Redesigning the Interface of a Three-Helix Minibinder Against a Ribbon-Helix-Helix Antitoxin

The target is the antitoxin component of a toxin-antitoxin system from Bacillota, a ribbon-helix-helix domain protein; the sequence used may be one domain of it. The binder is a minibinder of 86 residues folded into three helices. Both the structures and the outcomes described below were computed, and no binding has been measured in the laboratory.

Target sequence: MRRNAYAAKLMAAKGAVSAHQKKELVHRCLTTVYQASAVALHEVYGFGPDRIDRFRDAMEAVILEYGDLLDSVDADYADEKLERRYKAIMGRNSP
Starting binder sequence: SDRERIEEIFDRFARRKRELVDEVREAVRDLSEEDQREIVRTFNQSLIAAQIFLMVVAQNGGADDVRAAFELVMGILSRTVSLLKQ

Structure prediction before any mutation:
Amino acid sequence: MRRNAYAAKLMAAKGAVSAHQKKELVHRCLTTVYQASAVALHEVYGFGPDRIDRFRDAMEAVILEYGDLLDSVDADYADEKLERRYKAIMGRNSP
Amino acid sequence: SDRERIEEIFDRFARRKRELVDEVREAVRDLSEEDQREIVRTFNQSLIAAQIFLMVVAQNGGADDVRAAFELVMGILSRTVSLLKQ
């Protein structure tokens, strides 16, 4: 009884540490994608601070819109909306 | 053509996105439901950010640029999934 409660407490503490580490990993992933993207856009296409700020603002706006659709509808709908935006842009550049 | 090659890269990104999300869900299955949702949500934000970056590259460069950008962001995403599995 007491040993089982102690084991459960250790497992809960281990779980809390694991969750924190994994949250840090995915947060770092998001930051790294953004920073690598910004550096690449600057180095390859000469994006300055103003264009990089606009890029970040647009990215955040799309992420927020996706999150709103995910919360209000579902992931399939959110994915479909983003895909339609992509296809509309790519079709706009078609003959 | 460049258009066809770019479309192929975006099709591949869409497939890899679904695969990576599934892997993340498995890697966090032992956590609380709240933590699973938070981690998956943040990872999805990284996928969206990567997709937007690819779209910007497609508007500024050709297929070679899009391929290089794909390898860059896929490397970051795949490494993150690998670390989550440890």

The site lies mostly on helices of the target. One part holds Lys22 and Lys23 beside Ala19, Leu25 and Val26. A nonpolar stretch includes Leu30, Val33, Leu41, Phe55, Met59 and Ile63, and a further region combines the acidic residues Asp71, Asp79 and Glu83 with Leu82, Tyr86, Ile89 and Met90. In the starting model, the binder's helix 2 covered much of the nonpolar stretch with Ile48, Ala49, Ile52, Phe53 and Val56. Its helix 1 placed Arg3, Phe10 and Lys17 near the far end of the target, while Ile76, Thr80, Leu83 and Leu84 of helix 3 lay against target residues between Lys22 and Val33.

Each variant below was built on the working design, meaning the best design up to that point, and was compared with it.

1. The first variant combined aspartate in place of Leu31, in the loop before helix 2, with proline in place of Glu33, near the start of that helix. It scored level with the starting design, which therefore remained the working design. Leu31 had rested against the target's Ala19; Asp31 turned instead to the target's Lys22 and formed a salt bridge. Residue 33 had no steady target contact before or after. A plausible reading is that the new charge pairing made up for the lost nonpolar contact.

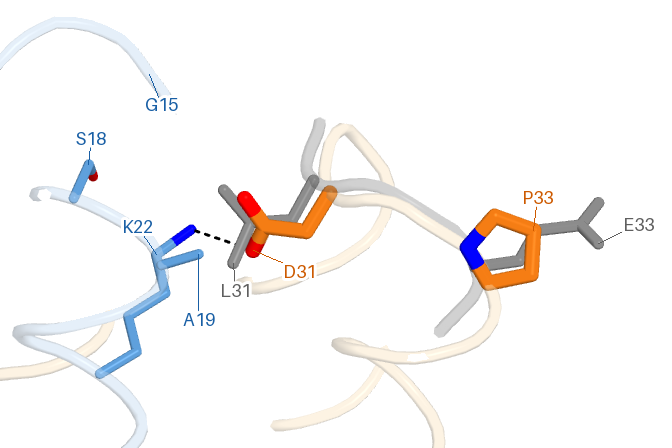
Close-up of aspartate in place of Leu31 and proline in place of Glu33, with the old side chains in gray, the new ones in orange, and the target's Gly15, Ser18, Ala19 and Lys22 in blue. The close-ups each come from a single predicted structure, whose polar contacts are dashed; the description keeps to bonds found in a majority of the models.

2. Next came valine in place of Leu31 and asparagine in place of Gln51, the latter on helix 2. The calculation separated this variant from the working design by nothing meaningful, and neither mutation was kept. Val31 still met the target's Ala19, as leucine had. Asn51, with a shorter side chain than glutamine, nearly lost its contact with the target's Leu82. Elsewhere the binder's Asp30 gained a hydrogen bond to Ser18 and a salt bridge with Lys22 of the target, which may have offset that loss.

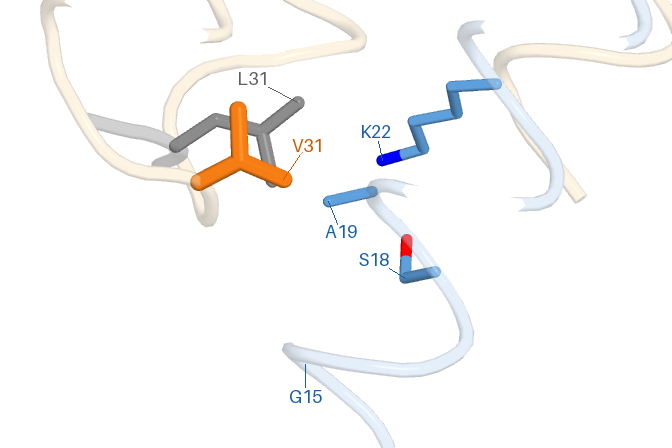
Close-up of valine in place of Leu31, with the target's Gly15, Ser18, Ala19 and Lys22.

3. Valine in place of Leu31 was tried again, now with lysine in place of Glu38 on helix 2 and phenylalanine in place of Leu84 near the end of helix 3. The result was a tie in silico, and the working design stood. Glu38 had paired with the target's Lys23; Lys38, carrying the same charge as that residue, had no steady contact. Phe84 kept all of leucine's neighbors on the target, Lys22, Leu25 and Val26, as might be expected of another large nonpolar side chain. Asp30 again gained a salt bridge with Lys22.

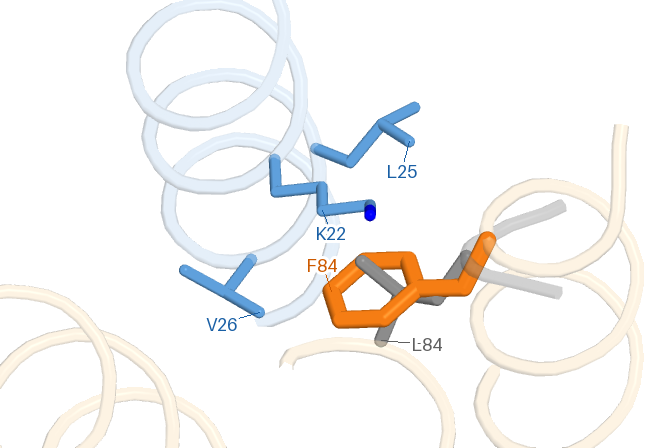
Close-up of phenylalanine in place of Leu84, with the target's Lys22, Leu25 and Val26.

4. This variant carried glutamine in place of Ala27 at the end of helix 1, tryptophan in place of Asp65 at the start of helix 3, and glutamine in place of Leu84. It was strongly disfavored by the calculation, and the working design was unchanged. Ala27 had made a backbone hydrogen bond to the target's Lys22, which was lost. Trp65 gave up aspartate's hydrogen bond to the target's Tyr45 and lay against Val44. Gln84 hydrogen-bonded to Lys22 but no longer touched Leu25 or Val26, and Gln51 lost its contact with Leu82. Exchanging nonpolar contact for polar contact at position 84 may have contributed, though the three mutations cannot be separated.

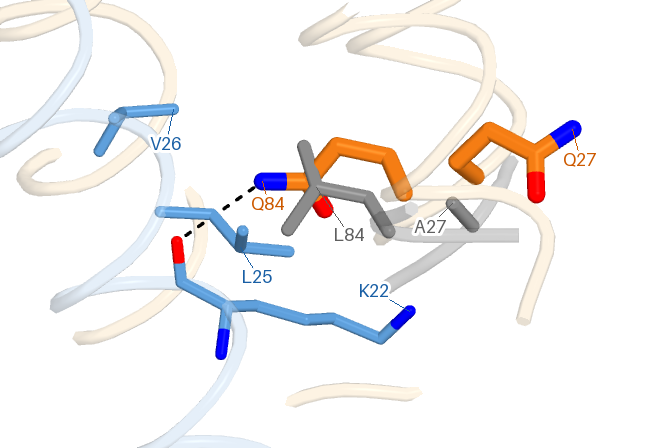
Close-up of glutamine in place of Leu84 and glutamine in place of Ala27, with the target's Lys22, Leu25 and Val26.

5. Serine in place of Asp35, on helix 2, was paired with valine in place of Ile76, on helix 3. The variant ranked alongside the working design and was not adopted. Asp35 had formed a salt bridge with the target's Lys23 and touched Ala19; the uncharged Ser35 kept only a hydrogen bond to Lys23. Val76 retained isoleucine's contacts with the target's Thr32 and Val33, consistent with its similar nonpolar character. Leu84 also gained a backbone hydrogen bond to Lys22.

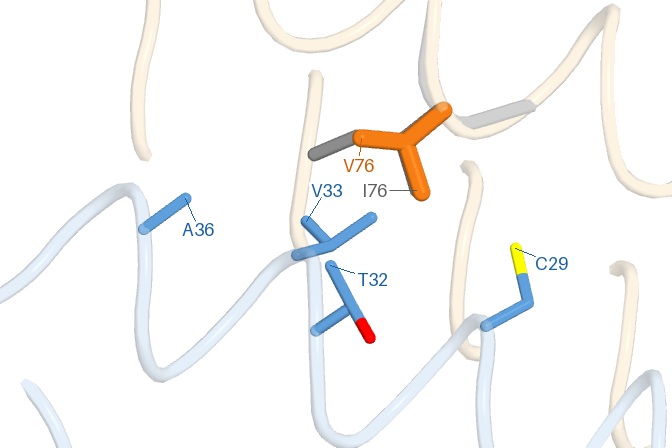
Close-up of valine in place of Ile76, with the target's Cys29, Thr32, Val33 and Ala36.

6. Three mutations were made together: arginine in place of Ala14 on helix 1, and serine in place of Asn44 and valine in place of Ile52 on helix 2. The combination outperformed the working design in silico and replaced it, so all three were carried forward. Ala14 had no steady target contact, whereas Arg14 formed a salt bridge with the target's Glu83. Residue 44 touched nothing on the target in either form. Val52 kept Met59 and Val62 but gave up Phe55, and the binder's Ile6 gained contact with Met90. The new pairing of opposite charges is a likely contributor, but no variant tested it alone.

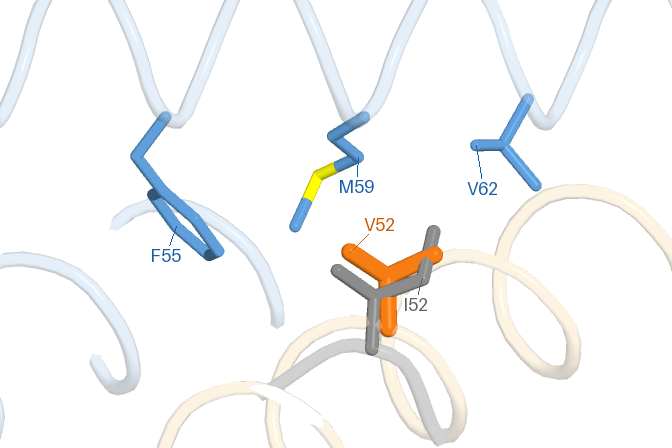
Close-up of valine in place of Ile52, with the target's Phe55, Met59 and Val62.

7. On this new background, tyrosine replaced Arg3 near the start of helix 1, while aspartate in place of Thr42 and phenylalanine in place of Ala49 altered helix 2. The variant was predicted to diminish binding, and the working design was retained. Tyr3 lay against the target's Met90. Asp42 lost most of threonine's contact with Val26 and His27. Phe49 reached well beyond alanine's single neighbor, Met59, to touch Leu30, Val33, Tyr34, Phe55 and Ile63 as well. Yet Ile6, Ile39 and Gln45 of the binder each lost a contact, so the larger ring may have disturbed its surroundings.

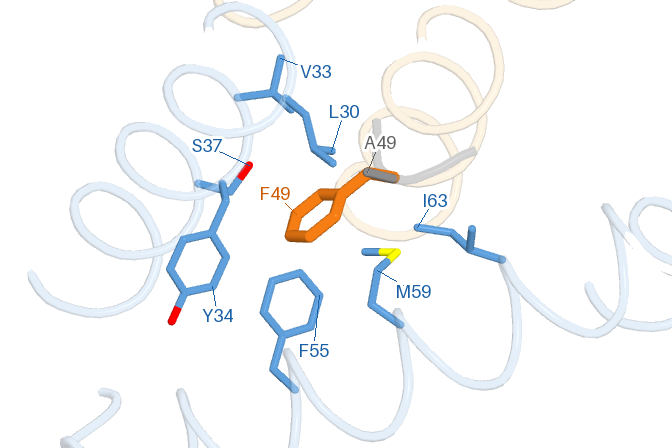
Close-up of phenylalanine in place of Ala49, with the target's Leu30, Val33, Tyr34, Ser37, Phe55, Met59 and Ile63.

8. Glutamate in place of Ala27, at the end of helix 1, was joined by methionine in place of Leu77 on helix 3. The calculation saw no real difference, and the working design carried on unaltered. Glu27 preserved the backbone hydrogen bond to the target's Lys22, an interaction that does not require a particular side chain. Met77 settled against the target's Cys29, where leucine had made only slight contact with Cys29 and Val33. Ile6 lost its contact with Met90, so small gains and losses were mixed.

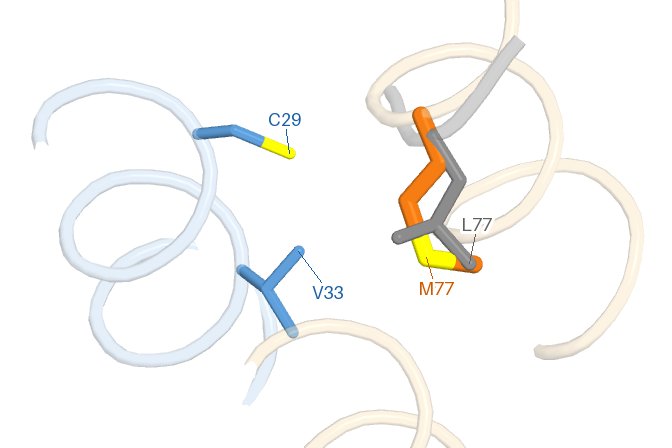
Close-up of methionine in place of Leu77, with the target's Cys29 and Val33.

9. Alanine in place of Ser46 and isoleucine in place of Val52, both on helix 2, were combined with alanine in place of Gly75 on helix 3. The variant scored below the working design and was set aside. Ser46 had used its side chain to hydrogen-bond to the backbone of the target's Leu30; Ala46 still touched Cys29 and Leu30 but, with no hydroxyl group, could not make that bond. Ile52, a return to the original residue, kept Met59 and Val62. Residue 75 had no steady target contact in either form. The missing hydrogen bond is a reasonable suspect, though not an isolated one.

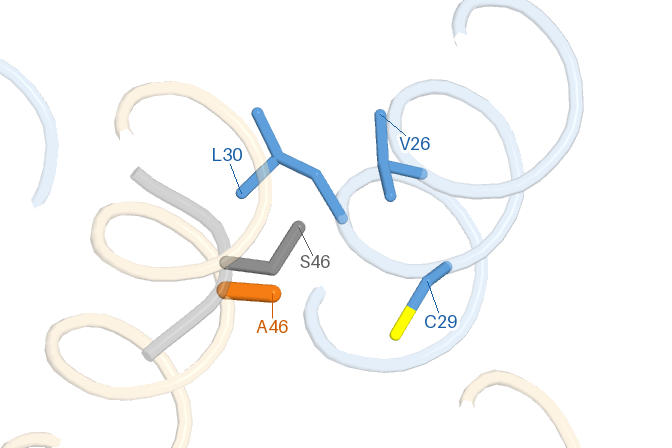
Close-up of alanine in place of Ser46, with the target's Val26, Cys29 and Leu30.

10. Glutamate in place of Ala27 returned, this time with methionine in place of Asp35 on helix 2. The pair ranked level with the working design, which was kept. Glu27 again maintained the backbone hydrogen bond to the target's Lys22. Met35 stayed against Ala19 and Lys23 but, being uncharged, gave up aspartate's salt bridge with Lys23. Nonpolar contact with Ala19 and the carbon chain of the lysine may have compensated.

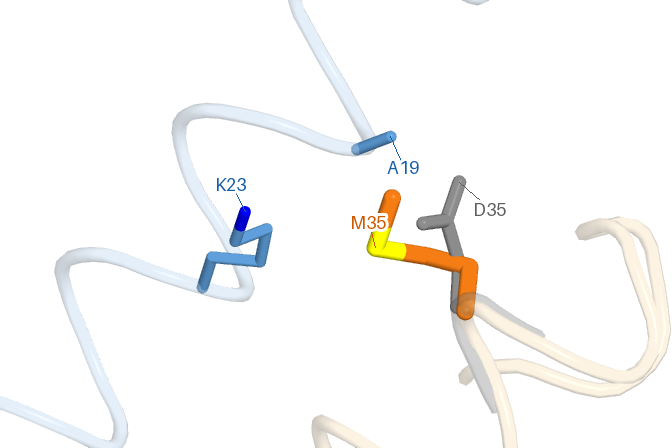
Close-up of methionine in place of Asp35, with the target's Ala19 and Lys23.

11. Two changes on helix 2 followed: glutamine in place of Ile39 and leucine in place of Gln45. The variant was favored by the calculation and became the working design, with both mutations retained. Ile39 had touched the target's Lys22, Lys23 and Val26; Gln39 kept only Lys23. Leu45 held on to Ile63 while losing Leu30. Asp30 gained a salt bridge with Lys22 and Arg41 gained contact with Leu70, but Glu38 lost its salt bridge with Lys23 and Ile6 its contact with Met90. One inference is that each new side chain better matched the polarity of its remaining neighbor, polar beside lysine and nonpolar beside isoleucine.

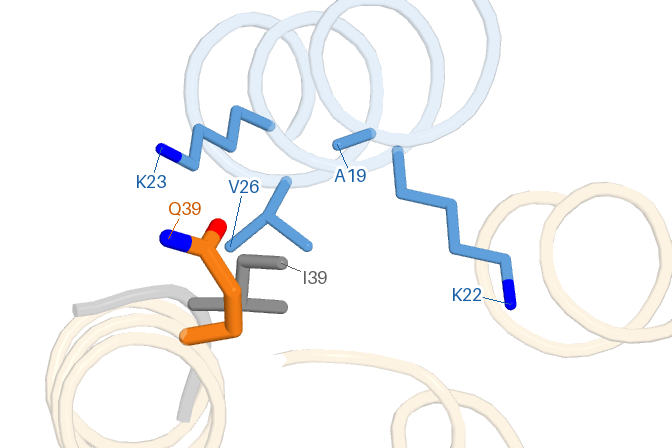
Close-up of glutamine in place of Ile39, with the target's Ala19, Lys22, Lys23 and Val26.

12. Helix 3 then received phenylalanine in place of Asp65 and glycine in place of Leu84. The variant fell far below the working design in silico and was not carried forward. Asp65 had hydrogen-bonded to the target's Tyr45; Phe65 instead lay against Val44 and Tyr45, while the binder's Gly61 gained a backbone hydrogen bond to Tyr45. At position 84, leucine's contacts with Lys22, Leu25 and Val26 shrank to a trace with the first two. Glycine has no side chain to cover a nonpolar surface, which may explain part of the drop, but the change at Asp65 could also have mattered.

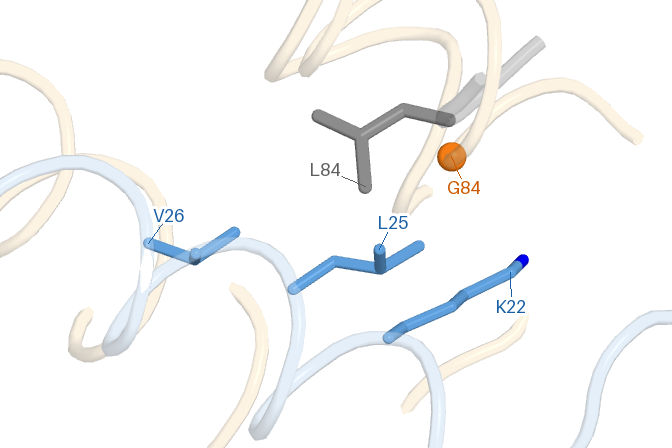
Close-up of glycine in place of Leu84, with the target's Lys22, Leu25 and Val26.

13. Alanine in place of Gly61, in the loop before helix 3, was combined with methionine in place of Ile76. This variant underperformed the working design, which stayed in place. Ala61 made firmer contact with the target's Tyr45 than glycine had, and Met76 added Ala36 to the contacts with Thr32 and Val33. Against these gains, Asp65 lost its hydrogen bond to Tyr45 and Leu72 its contact with Ala36. The lost polar interaction may have counted against the pair, but the contacts do not settle the matter.

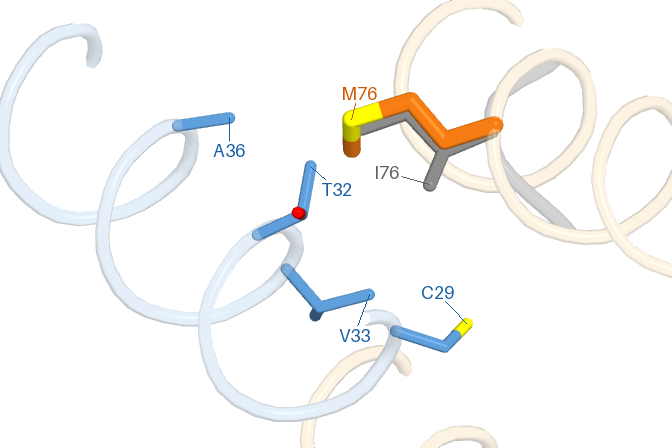
Close-up of methionine in place of Ile76, with the target's Cys29, Thr32, Val33 and Ala36.

14. Histidine in place of Lys17, on helix 1, accompanied tryptophan in place of Val56, on helix 2. Predicted binding was essentially unchanged, so neither mutation entered the working design. Lys17 had formed a salt bridge with the target's Asp79, while His17 made only marginal contact with Asp79 and Tyr66. Trp56 kept Phe47 and Phe55, gained Arg54 and Ala58, and lost Leu41. Arg3 also lost its hydrogen bond to the backbone of Met90. The broader aromatic contact may have balanced the lost polar interactions.

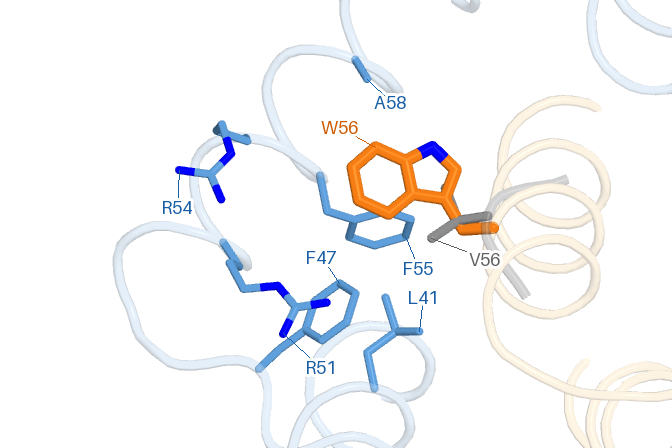
Close-up of tryptophan in place of Val56, with the target's Leu41, Phe47, Arg51, Arg54, Phe55 and Ala58.

15. Asparagine in place of Arg3, phenylalanine in place of Ala49 and glutamine in place of Leu84 were tested together. The calculation placed the variant far below the working design, and none was kept. Asn3 lost arginine's hydrogen bond to the backbone of the target's Met90. Phe49 again spread over more of the target, touching Leu30, Tyr34, Met59 and Ile63. Gln84 kept Leu25 but not Lys22 or Val26, and Asp35 lost its salt bridge with Lys23. Gln39 gained a hydrogen bond to the backbone of Ala19. Reduced nonpolar contact at position 84 may be part of the cause, with the other two mutations still in question.

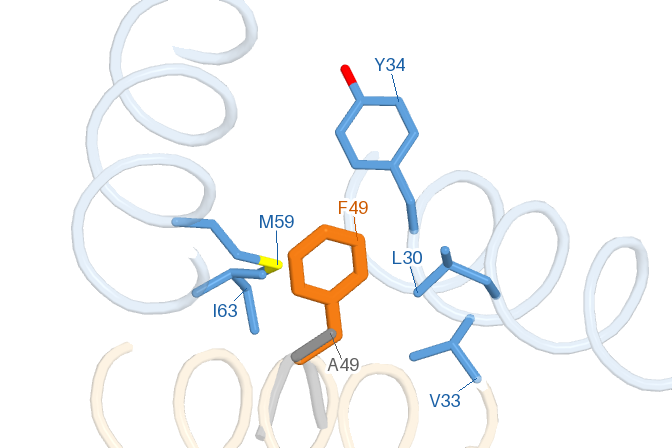
Close-up of phenylalanine in place of Ala49, with the target's Leu30, Val33, Tyr34, Met59 and Ile63.

16. In the middle of helix 2, glycine in place of Ala50 was paired with threonine in place of Phe53. The variant matched the working design in silico and brought no update. Residue 50 made only slight contact with the target's Val33 in both forms. Phe53 had covered Ser37, Ala40, Leu41 and Phe55; Thr53 kept Ser37 alone, adding a hydrogen bond to it. Arg3 also lost its hydrogen bond to the backbone of Met90. The contacts do not explain why so large a loss of nonpolar surface carried no predicted penalty.

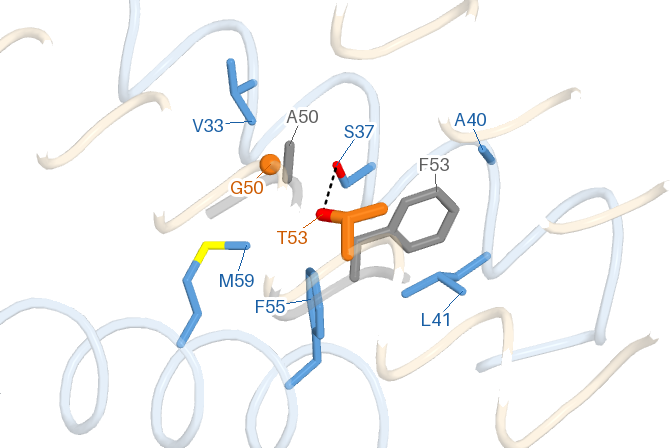
Close-up of threonine in place of Phe53 and glycine in place of Ala50, with the target's Val33, Ser37, Ala40, Leu41, Phe55 and Met59.

17. Leucine in place of Phe43 and tyrosine in place of Ser46 changed two nearby positions on helix 2. Together they were predicted to diminish binding greatly, and the working design was left as it was. Phe43 had touched the target's Cys29; Leu43 made only faint contact with Val26. Tyr46 reached Val26, His27, Cys29 and Leu30, more than serine had, but serine's hydrogen bond to the backbone of Leu30 was gone. Leu45 gained contact with Tyr66. The bulk of tyrosine where a small residue had fitted may have been costly, although the loss of Phe43 remains another candidate.

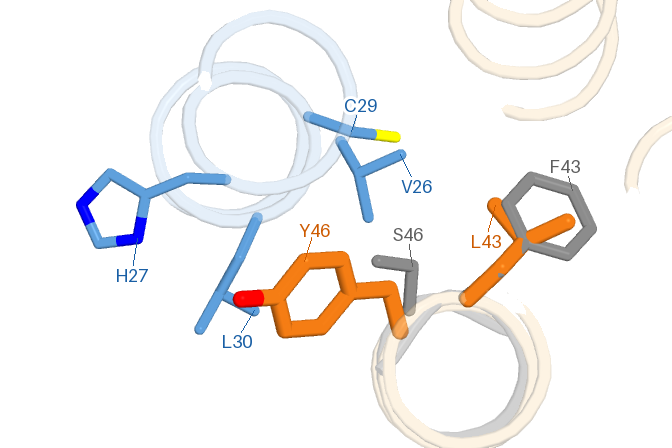
Close-up of tyrosine in place of Ser46 and leucine in place of Phe43, with the target's Val26, His27, Cys29 and Leu30.

18. Glutamate in place of Arg3 and leucine in place of Phe10, both on helix 1, were joined by tyrosine in place of Ile76 on helix 3. The variant came out even with the working design, which was retained. Glu3 lost arginine's hydrogen bond to the backbone of the target's Met90. Leu10 still met Tyr86, as phenylalanine had. Tyr76 kept Thr32 and Val33 and added contact with Cys29 and a hydrogen bond to Thr32. Ser46 lost its contact with Leu30 and Leu72 its contact with Ala36. Gains around position 76 may have covered the losses elsewhere.

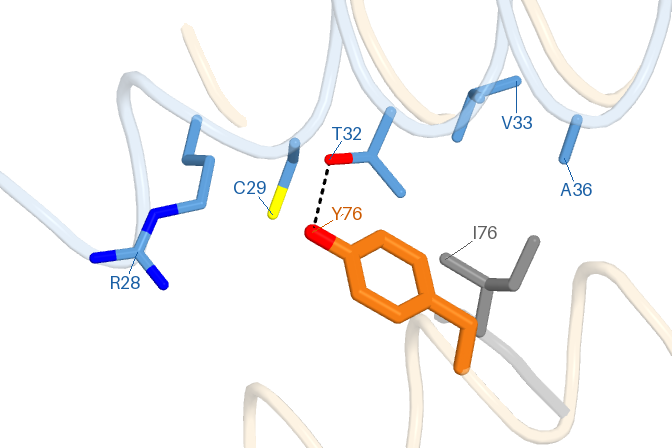
Close-up of tyrosine in place of Ile76, with the target's Arg28, Cys29, Thr32, Val33 and Ala36.

19. Glutamate in place of Gln51 and isoleucine in place of Ala58 were introduced on helix 2. The variant scored above the working design and took its place, with both mutations retained. Glu51 kept glutamine's contact with the target's Leu82. Ala58 had only grazed Met90, whereas Ile58 lay against both Tyr86 and Met90. Nearby, Ile6 regained Met90, Met55 gained Ile89, and Ile48 added contact with Ile63. The larger nonpolar side chain at position 58 suits these neighbors and probably contributed, though the pair was not separated.

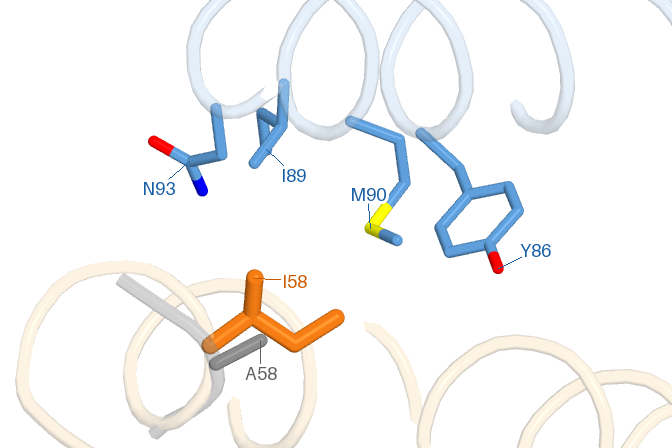
Close-up of isoleucine in place of Ala58, with the target's Tyr86, Ile89, Met90 and Asn93.

This last variant was the best design overall, and the calculation ranked it far above the starting design. It differs from the start by arginine at position 14, glutamine at 39, serine at 44, leucine at 45, glutamate at 51, valine at 52 and isoleucine at 58.

Final binder sequence: SDRERIEEIFDRFRRRKRELVDEVREAVRDLSEEDQREQVRTFSLSLIAAEVFLMVVIQNGGADDVRAAFELVMGILSRTVSLLKQ

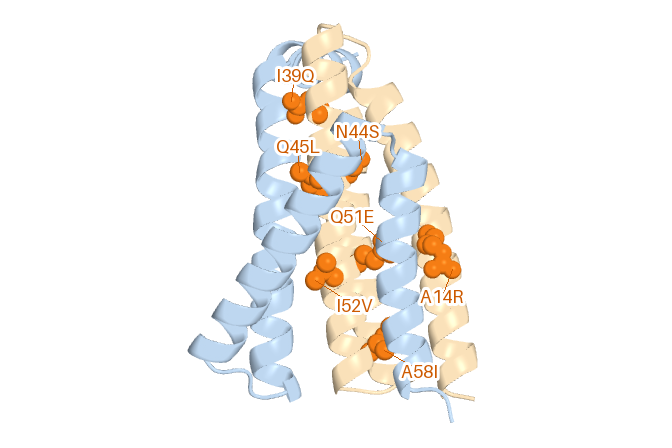
The whole final complex, with the target in pale blue, the binder in pale orange, and the side chains that differ from the starting design shown as orange spheres.

What this target wants from a binder, as far as the predictions show, is a nonpolar helix 2 framed by well-placed polar and charged groups. Along that helix, they favor leucine at position 45 and valine at 52, facing Ile63 and Met59 with Val62, and isoleucine at 58, facing Tyr86 and Met90. Each arrived with other mutations, so its separate value is unproven. Position 49 is best left small: phenylalanine there gained contacts, yet both variants carrying it fell. Position 46 favors serine, whose side chain can hydrogen-bond to the backbone of Leu30; alanine and tyrosine both appeared in losing combinations.

On helix 3, position 84 calls for a large nonpolar side chain against Leu25 and Val26. Phenylalanine was tolerated in place of leucine, while every variant with glutamine or glycine there dropped sharply, always with other mutations present. Aspartate at 65, which hydrogen-bonds to Tyr45, is also worth keeping, since both variants with an aromatic residue there did very poorly. Position 76 is more forgiving: valine and tyrosine were neutral, and methionine appeared in one losing pair.

Charge should be matched to the target. The predictions favor arginine at 14, near Glu83, and glutamine at 39, near Lys23, again as parts of combinations. Other charged contacts looked less critical. Replacing Asp35, Glu38 or Lys17 cost nothing measurable in the calculation, though always alongside another change. Positions 27 and 31 also accepted some substitutions, but glutamine at 27 occurred in a variant that fell far.

The broadest caution is that more contact did not reliably mean a better prediction. Bulky residues at 46 and 49 touched more of the target and still appeared only in losing variants, whereas threonine at 53 touched less without penalty. The predictions therefore favor filling real gaps, as at position 58, keeping nonpolar side chains on nonpolar surface, and testing combined mutations singly before relying on any one of them.